Scientist: The target is DhaG protein from Bacillota: MINEDMVKKITSDLVSSLKPNKLTLDIAKKLLDKAENKAKEINIPVVIALVDEGGNLIAQHKMDDALLISVSLSLNKAYTSVATKMSTENLSELILPGKPLYTLENIKNITAVGGGIPIIINGNIVGAIGVSGGSVEEDILIAKSALEKI
The starting nanobody, numbered sequentially, is: EVQLVESGGGLVQPGGSLRLSCAASGFDVDTLAAAWFRQAPGKEREGVSGIDLNSGSTYYADSVKGRFTISSDNAKNTVYLQMNSLRPEDTAVYYCARSWQSIAGLRKPSGWDYWGKGTLVTVSS

Computed backbone of the complex, before any changes:
């Protein structure tokens, strides 16, 4: 006979296997924690922003001693990633002088500096993360680390 | 830890078919792009095919167009390469790769963030 504890576990496992098709606040907080942990590990104070699929801010954390400009840059990197459907590192390669998208950075809230990555769940862009405060390479590392399982 | 595991390689006669699979783990979210590369003995690793996991856009090297098909099962975090009409020139170690950047054509190996260990495909009589 199946006991009540087995039924609860089977039901809980089924519910937890359903992935949201949305960047929820709970997921955004988890990503913020992971990004901050990497930033602390390498001693780089950053600002981290999470936006939804419409480019609207979900959450942003400014680490102590992070640069003032990183508040706007982290948000702009996240916005740019969702708006272009590409990482800001990738975009930076496309906007060099003489390239077709060279004038794209003249658009408000667009920043083609590495550290922004779209967030994809089940093949759908559900938002983006943006990191600013270190070198471009450090910002990218922190952003990628937030998207990996620990 | 991020891991990409290829499977489906082996020995096949010319004109035959193989289907390669690459299962990914260690991500909380999907990467933007996936691709297959190959490396024959004594040669540089070269791009074979890529797929943008959001848009579904694909890329194929000229040498494999019409014979190979890349596809994905995003729910299983798995990417496939269906290889038909295989030729001796297709003999190589095949590697899957994942990137946080778009496929943008099929970027050089240095533009890919994660790599599998590879699976050997041998096409010979």
């Amino acid at each position: 006979m199946i006991n009540e504890d087995m039924v609860k576990k089977i039901t809980s496992d089924l519910v937890s296997s359903l992935k949201p098709n949305k960047l929820t606040l709970d997921i955004a907080k988890k990503l913020l924690d992971k990004a901050e942990n990497k930033a602390k590990e390498i001693n780089i104070p950053v600002v981290i922003a999470l936006v939804d699929e419409g480019g609207n801010l979900i959450a942003q954390h400014k680490m102590d001693d992070a640069l003032l400009i990183s508040v706007s840059l982290s948000l702009n990197k996240a916005y740019t990633s969702v708006a272009t459907k590409m990482s800001t590192e990738n975009l930076s390669e496309l906007i060099l002088p003489g390239k077709p998208l060279y004038t794209l950075e003249n658009i408000k809230n667009i920043t083609a500096v590495g550290g922004g990555i779209p967030i994809i769940i089940n093949g759908n862009i559900v938002g983006a993360i943006g990191v600013s405060g270190g070198s471009v390479e450090e910002d990218i590392l922190i952003a990628k680390s937030a998207l990996e399982k620990i | 830890e991020v891991q990409l595991v290829e499977s489906g390689g082996g020995l096949v006669q010319p004109g035959g078919s193989l289907r390669l699979s690459c299962a990914a783990s260690g991500f909380d979210v999907d990467t933007l792009a996936a691709a297959w590369f190959r490396q024959a003995p004594g040669k540089e690793r070269e791009g074979v095919s890529g797929i943008d996991l959001n848009s579904g856009s694909t890329y194929y090297a000229d040498s494999v167009k019409g014979r190979f098909t890349i596809s994905s099962d995003n729910a299983k975090n798995t990417v496939y390469l269906q290889m038909n009409s295989l030729r001796p020139e297709d003999t190589a170690v095949y590697y899957c790769a994942r990137s946080w950047q778009s496929i943008a054509g099929l970027r050089k190996p240095s533009g890919w963030d994660y790599w599998g260990k590879g699976t050997l495909v041998t096409v010979s009589s």

Colleague: All structures and outcomes here are model predictions, untested by experiment.

Scientist: I'm tempted to drop the binder edit p.Gln101Asn. Would that mean missing a better binder?

Colleague: Yes, predicted binding improves, so it becomes the reference. In CDR3, glutamine rests against target Asn90. The shorter asparagine keeps that contact and adds a hydrogen bond to target Ser87, apparently placing its amide better.

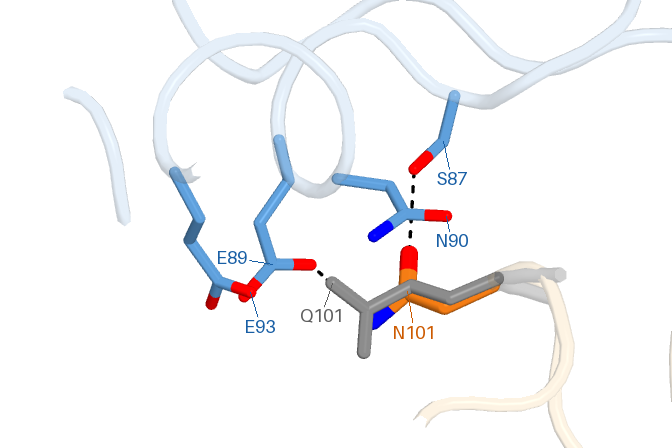
Binder p.Gln101Asn near target Ser87, Glu89 and Asn90, with the old side chain gray, the new orange and target residues blue. In every panel, a dashed line is a polar contact in that particular model; the text goes by what most predictions agree on, which may be fewer bonds.

Scientist: In which direction does p.Leu53Thr push binding?

Colleague: Predicted binding stays put, as does the reference. This CDR2 leucine grazes target Gly123, and threonine grazes Ile120 too. Binder Leu32 gains contact with target Pro118, without evident benefit.

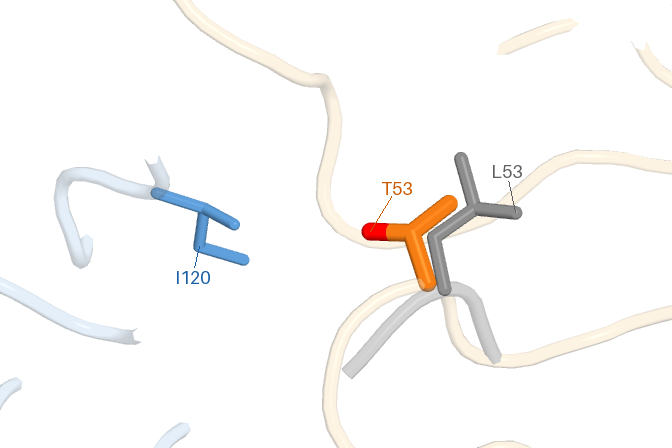
Binder p.Leu53Thr beside target Ile120.

Scientist: Explain what p.Ala104Phe does to binding.

Colleague: It leaves predicted binding about the same and isn't kept. Neither residue at this CDR3 position touches the target consistently, so the ring seems to have nothing to grip.

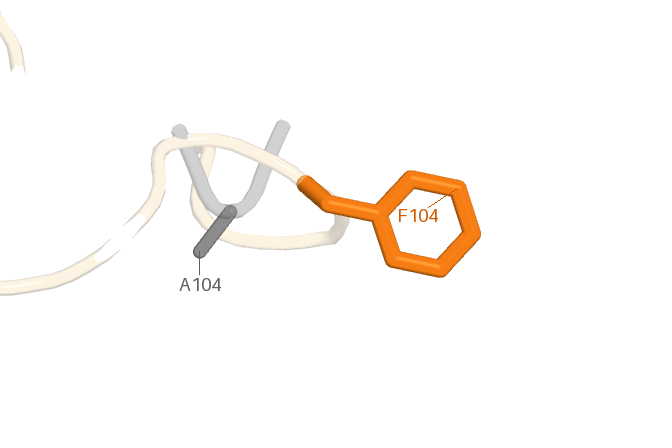
Binder p.Ala104Phe, with the old binder overlaid on the new pose and no target residue close enough to draw.

Scientist: Is p.Tyr114Lys expected to enhance or reduce affinity?

Colleague: Reduce it, so tyrosine stays. In CDR3, it both hydrogen-bonds to target Glu148 and lies against it. Lysine substitutes a salt bridge, which probably can't repay the lost ring contact.

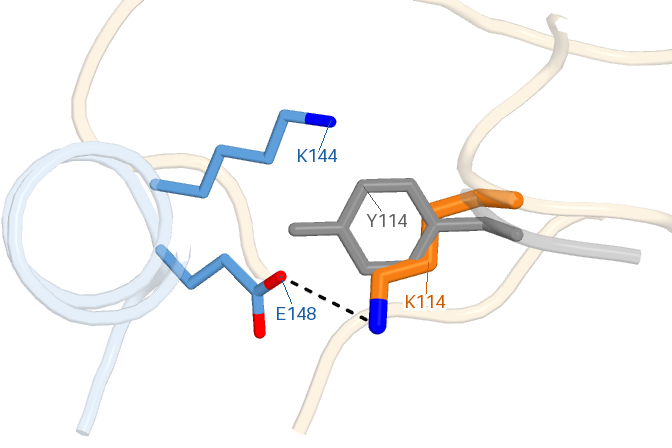
Binder p.Tyr114Lys near target Lys144 and Glu148.

Scientist: Would the binder bind better or worse after p.Asp28Tyr and p.Leu53Thr together?

Colleague: Better, by prediction, and both enter the reference. In CDR1, Asp28 forms a salt bridge with target Lys34 and touches Lys149. Tyrosine instead meets the hydrophobic target Leu31, with a backbone hydrogen bond to Leu147. Thr53 again only brushes the target, and it was neutral alone, so tyrosine is the likelier cause.

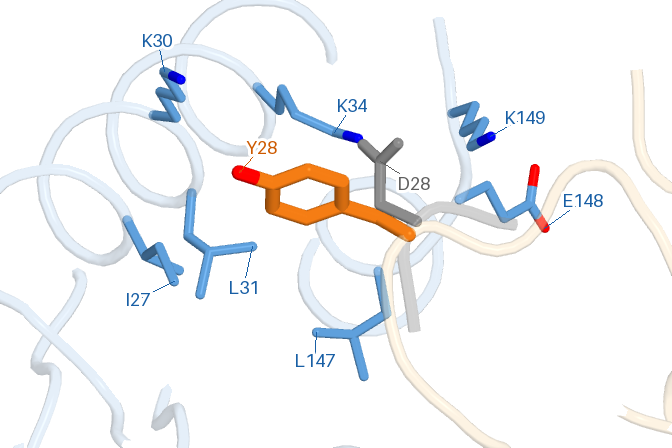
Binder p.Asp28Tyr among target Ile27, Lys30, Leu31, Lys34 and Leu147 to Lys149.

Scientist: Say we engineer in p.Ala34Ser. Gain, loss, or no real change?

Colleague: A predicted gain, which carries forward. Neither side chain at this CDR1 position makes lasting target contact, so the effect may be indirect. Elsewhere, binder Tyr28 meets target Glu148, binder Thr53 settles against target Ile120, and binder Asn101 hydrogen-bonds to target Glu89.

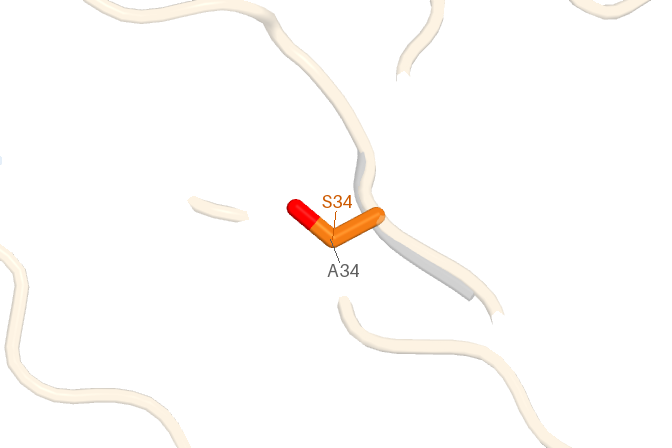
Binder p.Ala34Ser, with no target residue close enough to draw.

Scientist: I'm tempted to skip p.Tyr114Lys on this updated reference. Would I miss a better binder?

Colleague: No, predicted binding falls sharply, so tyrosine remains. Again a salt bridge replaces the packing and hydrogen bond with target Glu148. Exposed charge pairs compete with water and often contribute little.

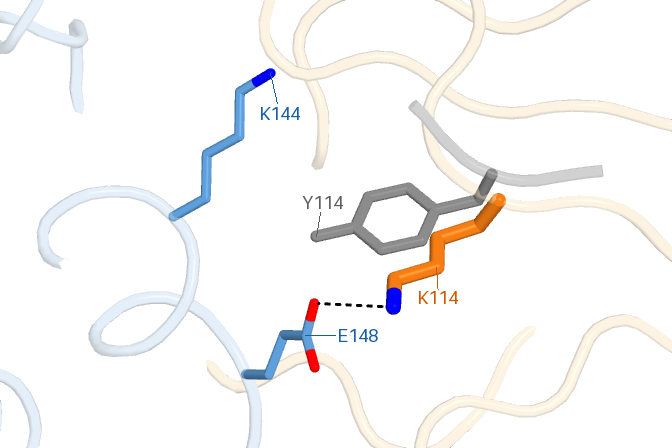
Binder p.Tyr114Lys on the updated reference, near target Lys144 and Glu148.

Scientist: Which way does p.Trp100Leu push binding?

Colleague: Steeply downward in the model, so it is discarded. This CDR3 tryptophan spans target Ile117, Lys144 and Leu147. Leucine no longer reaches Ile117, and binder Asn101 loses its packing against target Asn90. The patch seems to need size as well as hydrophobicity.

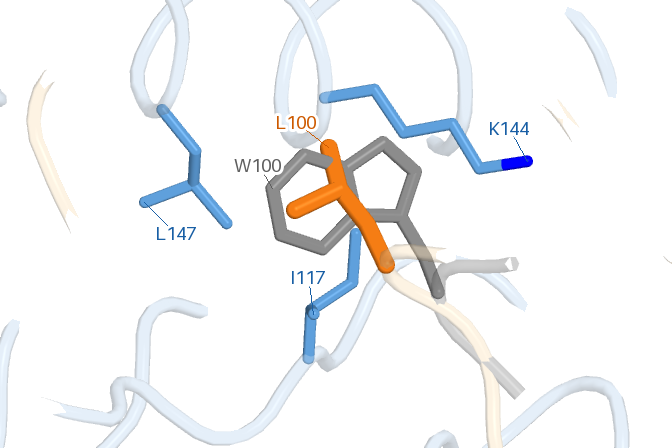
Binder p.Trp100Leu against target Ile117, Lys144 and Leu147.

Scientist: Explain what p.Tyr28Thr does.

Colleague: It impairs predicted binding and isn't kept. Tyrosine here covers target Ile27, Lys30, Leu31 and Glu148. Threonine retains the backbone bond to target Leu147 and adds hydrogen bonds to the backbone of Glu148 and Lys149, but these apparently can't replace that coverage. Binder Asn101 also loses its bond to target Glu89.

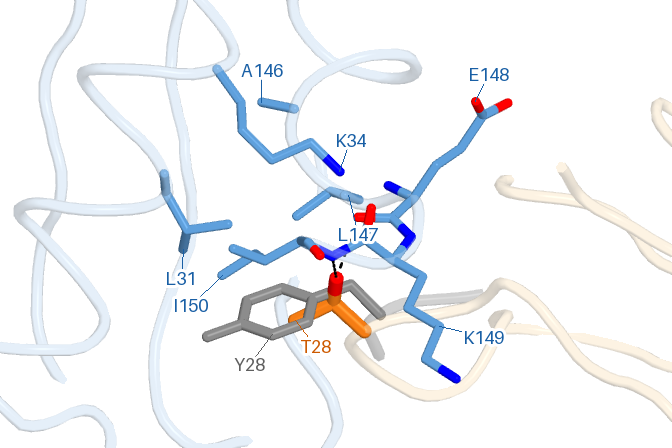
Binder p.Tyr28Thr near target Leu31, Lys34 and Ala146 to Ile150.

Scientist: Is p.Asp30Glu expected to enhance or reduce affinity?

Colleague: Enhance it, and it joins the reference. Both CDR1 residues lie against target Ile120, pair with its backbone, and hydrogen-bond to the backbone of Asn122 and Gly123. The longer glutamate also nestles against Asn122, which plausibly explains the gain, although binder Asn101 lets go of target Glu89.

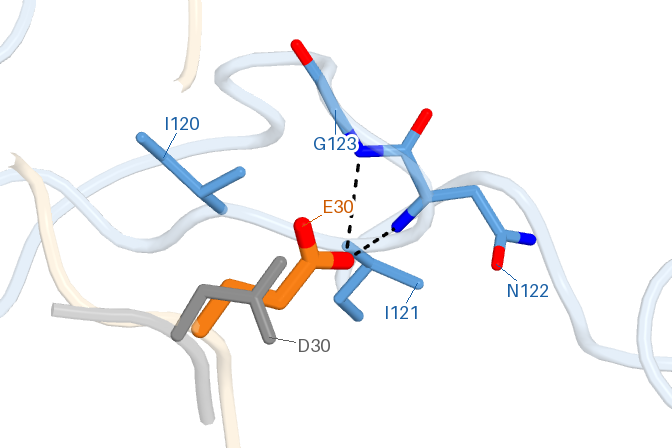
Binder p.Asp30Glu along target Ile120 to Gly123.

Scientist: Would binding be better or worse after p.Tyr28Asp with p.Glu30Asp?

Colleague: Much worse, the model predicts, so the reference stands. Asp28 restores the salt bridge to target Lys34 but abandons Ile27, Lys30 and Leu31. Asp30 gives up the packing against target Asn122. Both losses probably matter, though this trial can't apportion them.

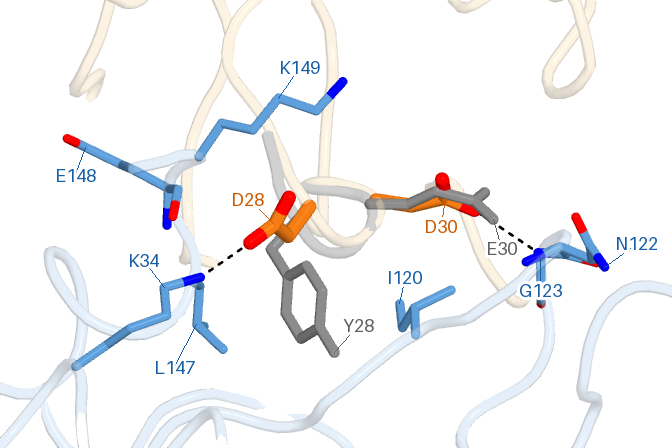
Binder p.Tyr28Asp and p.Glu30Asp near target Lys34, Ile120, Asn122, Gly123 and Leu147 to Lys149.

Scientist: Say we introduce p.Tyr28Arg. Gain, loss, or no real change?

Colleague: A large predicted loss, so it is set aside. Arginine touches target Leu31 and adds hydrogen bonds to the target backbone, but misses Ile27 and Lys30. It also puts positive charge beside target Lys34, a likely source of repulsion.

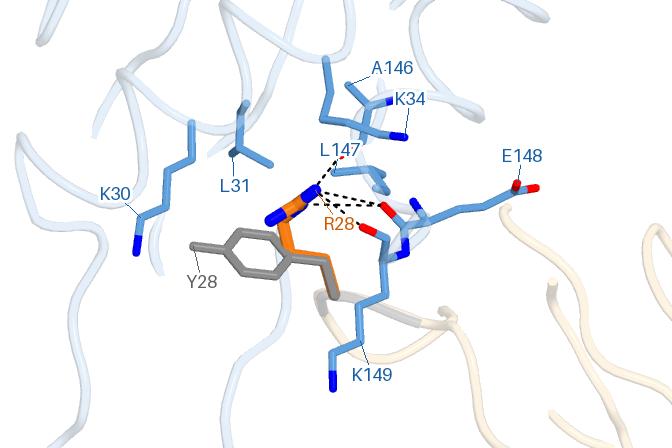
Binder p.Tyr28Arg near target Lys30, Leu31, Lys34 and Ala146 to Lys149.

Scientist: I'm tempted to drop p.Tyr28Ile. Would I miss a better binder?

Colleague: No, drop it; predicted binding declines. Isoleucine contacts target Leu31, Lys34 and Leu147 to Lys149, and binder Asn101 regains its bond to target Glu89. Yet target Ile27 and Lys30 again go uncovered, suggesting that the ring's reach matters.

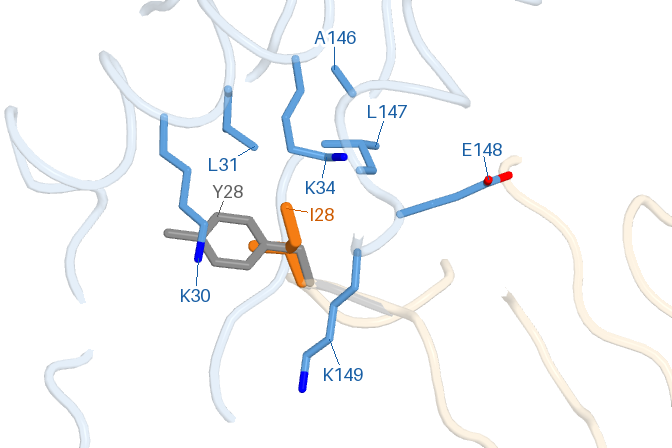
Binder p.Tyr28Ile near target Lys30, Leu31, Lys34 and Ala146 to Lys149.

Scientist: In which direction does p.Thr31Glu push binding?

Colleague: Far downward in the predictions, so threonine stays. Either CDR1 residue only skims target Ile120. Binder Tyr28 loses contact with target Lys30, but the contacts don't explain so large a fall.

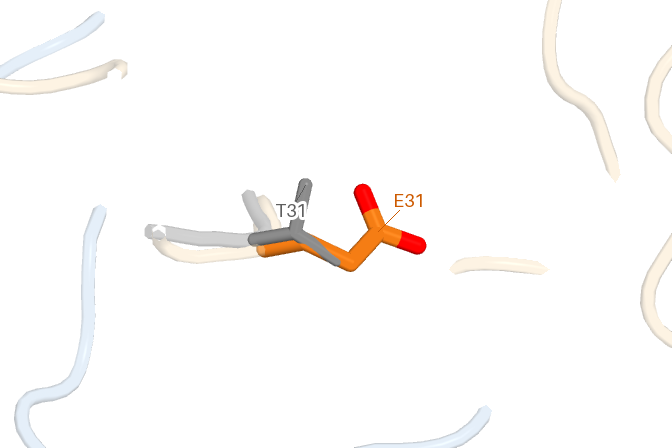
Binder p.Thr31Glu, with no target residue close enough to draw.

Scientist: Explain what p.Thr53Ser does.

Colleague: It weakens predicted binding and isn't adopted. Threonine now sits against target Ile120, while serine, lacking its methyl, merely brushes Ile120 and Gly123. Binder Leu32 also loses target Pro118, and binder Ser102 loses a backbone hydrogen bond to target Asn90. The methyl may help seat this region, though leucine did as well as threonine earlier.

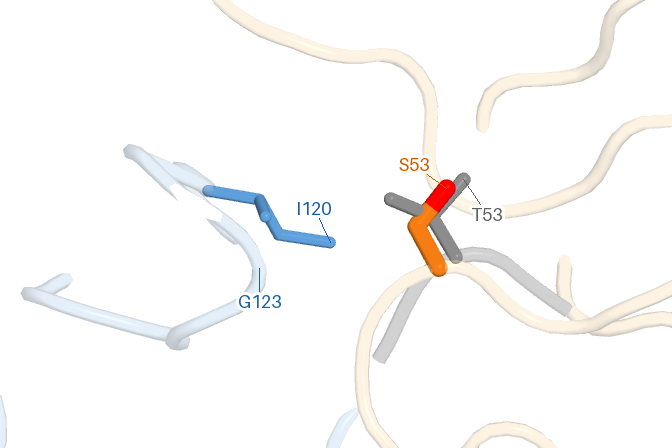
Binder p.Thr53Ser near target Ile120 and Gly123.

Scientist: Is p.Tyr28Asn with p.Ser102Asn expected to enhance or reduce affinity?

Colleague: Reduce it, so neither is kept. Asn28 makes only glancing contacts where tyrosine packed broadly. In CDR3, Asn102 trades serine's hydrogen bonds to target Asn90 for contact with Met86 and bonds to the backbone of Lys85 and Ser87. Binder Asn101 regains target Glu89. Losing the ring could suffice, so the effect of p.Ser102Asn remains unknown.

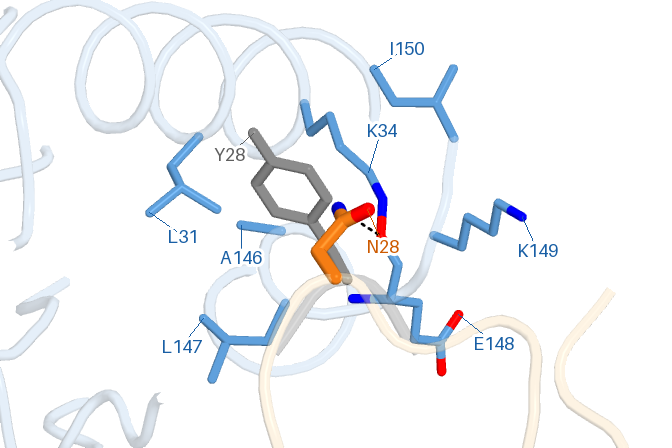
Binder p.Tyr28Asn near target Leu31, Lys34 and Ala146 to Ile150.

Scientist: Would binding be better or worse after p.Asn101Val?

Colleague: Worse, by prediction, so asparagine stays. Valine still touches target Asn90, but its nonpolar side chain can't hydrogen-bond to Ser87. Binder Ser102 also loses its backbone bond to Asn90. Like the glutamine comparison, this suggests the Ser87 bond is valuable.

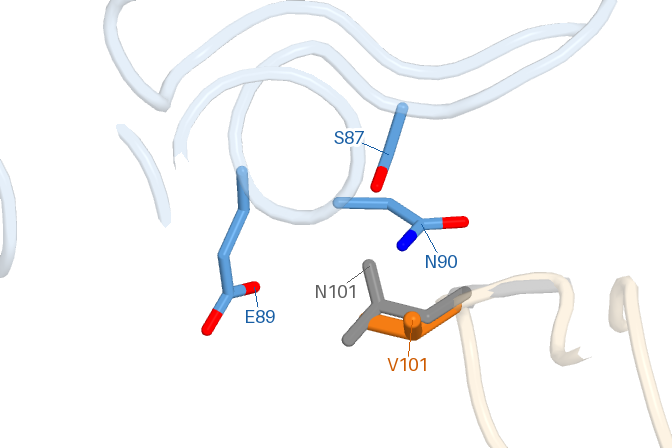
Binder p.Asn101Val near target Ser87, Glu89 and Asn90.

Scientist: Which design is best overall?

Colleague: The one with p.Asp28Tyr, p.Asp30Glu, p.Ala34Ser, p.Leu53Thr and p.Gln101Asn. It is predicted to bind far better than the start, with a confidently modelled interface.

Its sequence is: EVQLVESGGGLVQPGGSLRLSCAASGFYVETLASAWFRQAPGKEREGVSGIDTNSGSTYYADSVKGRFTISSDNAKNTVYLQMNSLRPEDTAVYYCARSWNSIAGLRKPSGWDYWGKGTLVTVSS

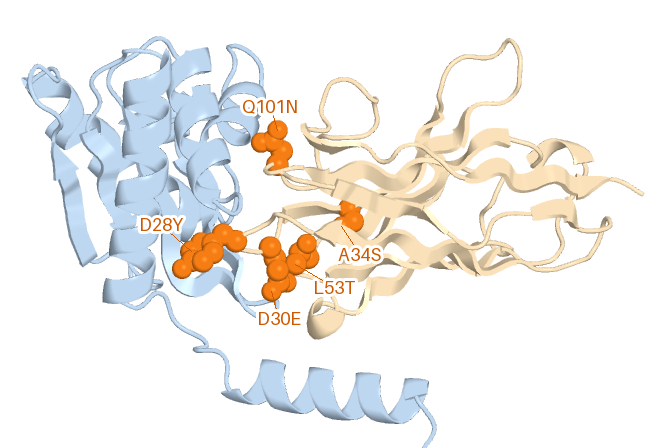
The final complex, with the target pale blue, the binder pale orange and changed side chains as orange spheres.

Scientist: So what does this target want from a binder?

Colleague: The predictions favor large aromatics at three binder positions: Tyr28 across target Ile27, Lys30 and Leu31; Trp100 over target Ile117, Lys144 and Leu147; and Tyr114 against target Glu148.

Around target Ile120 to Gly123, they favor binder Glu30 for its reach and hydrogen bonds, and Thr53 over serine. Near target Ser87 and Asn90, they favor a short amide at binder 101. Binder Ser34 seems to help indirectly.

Binder Val29, Leu32, Asn54, Ser102 and Asp113 also carry contacts, though none is varied alone. The predictions argue against replacing the aromatics with smaller or charged residues, even for a salt bridge, and against positive charge near target Lys34, glutamate at binder 31 or valine at binder 101.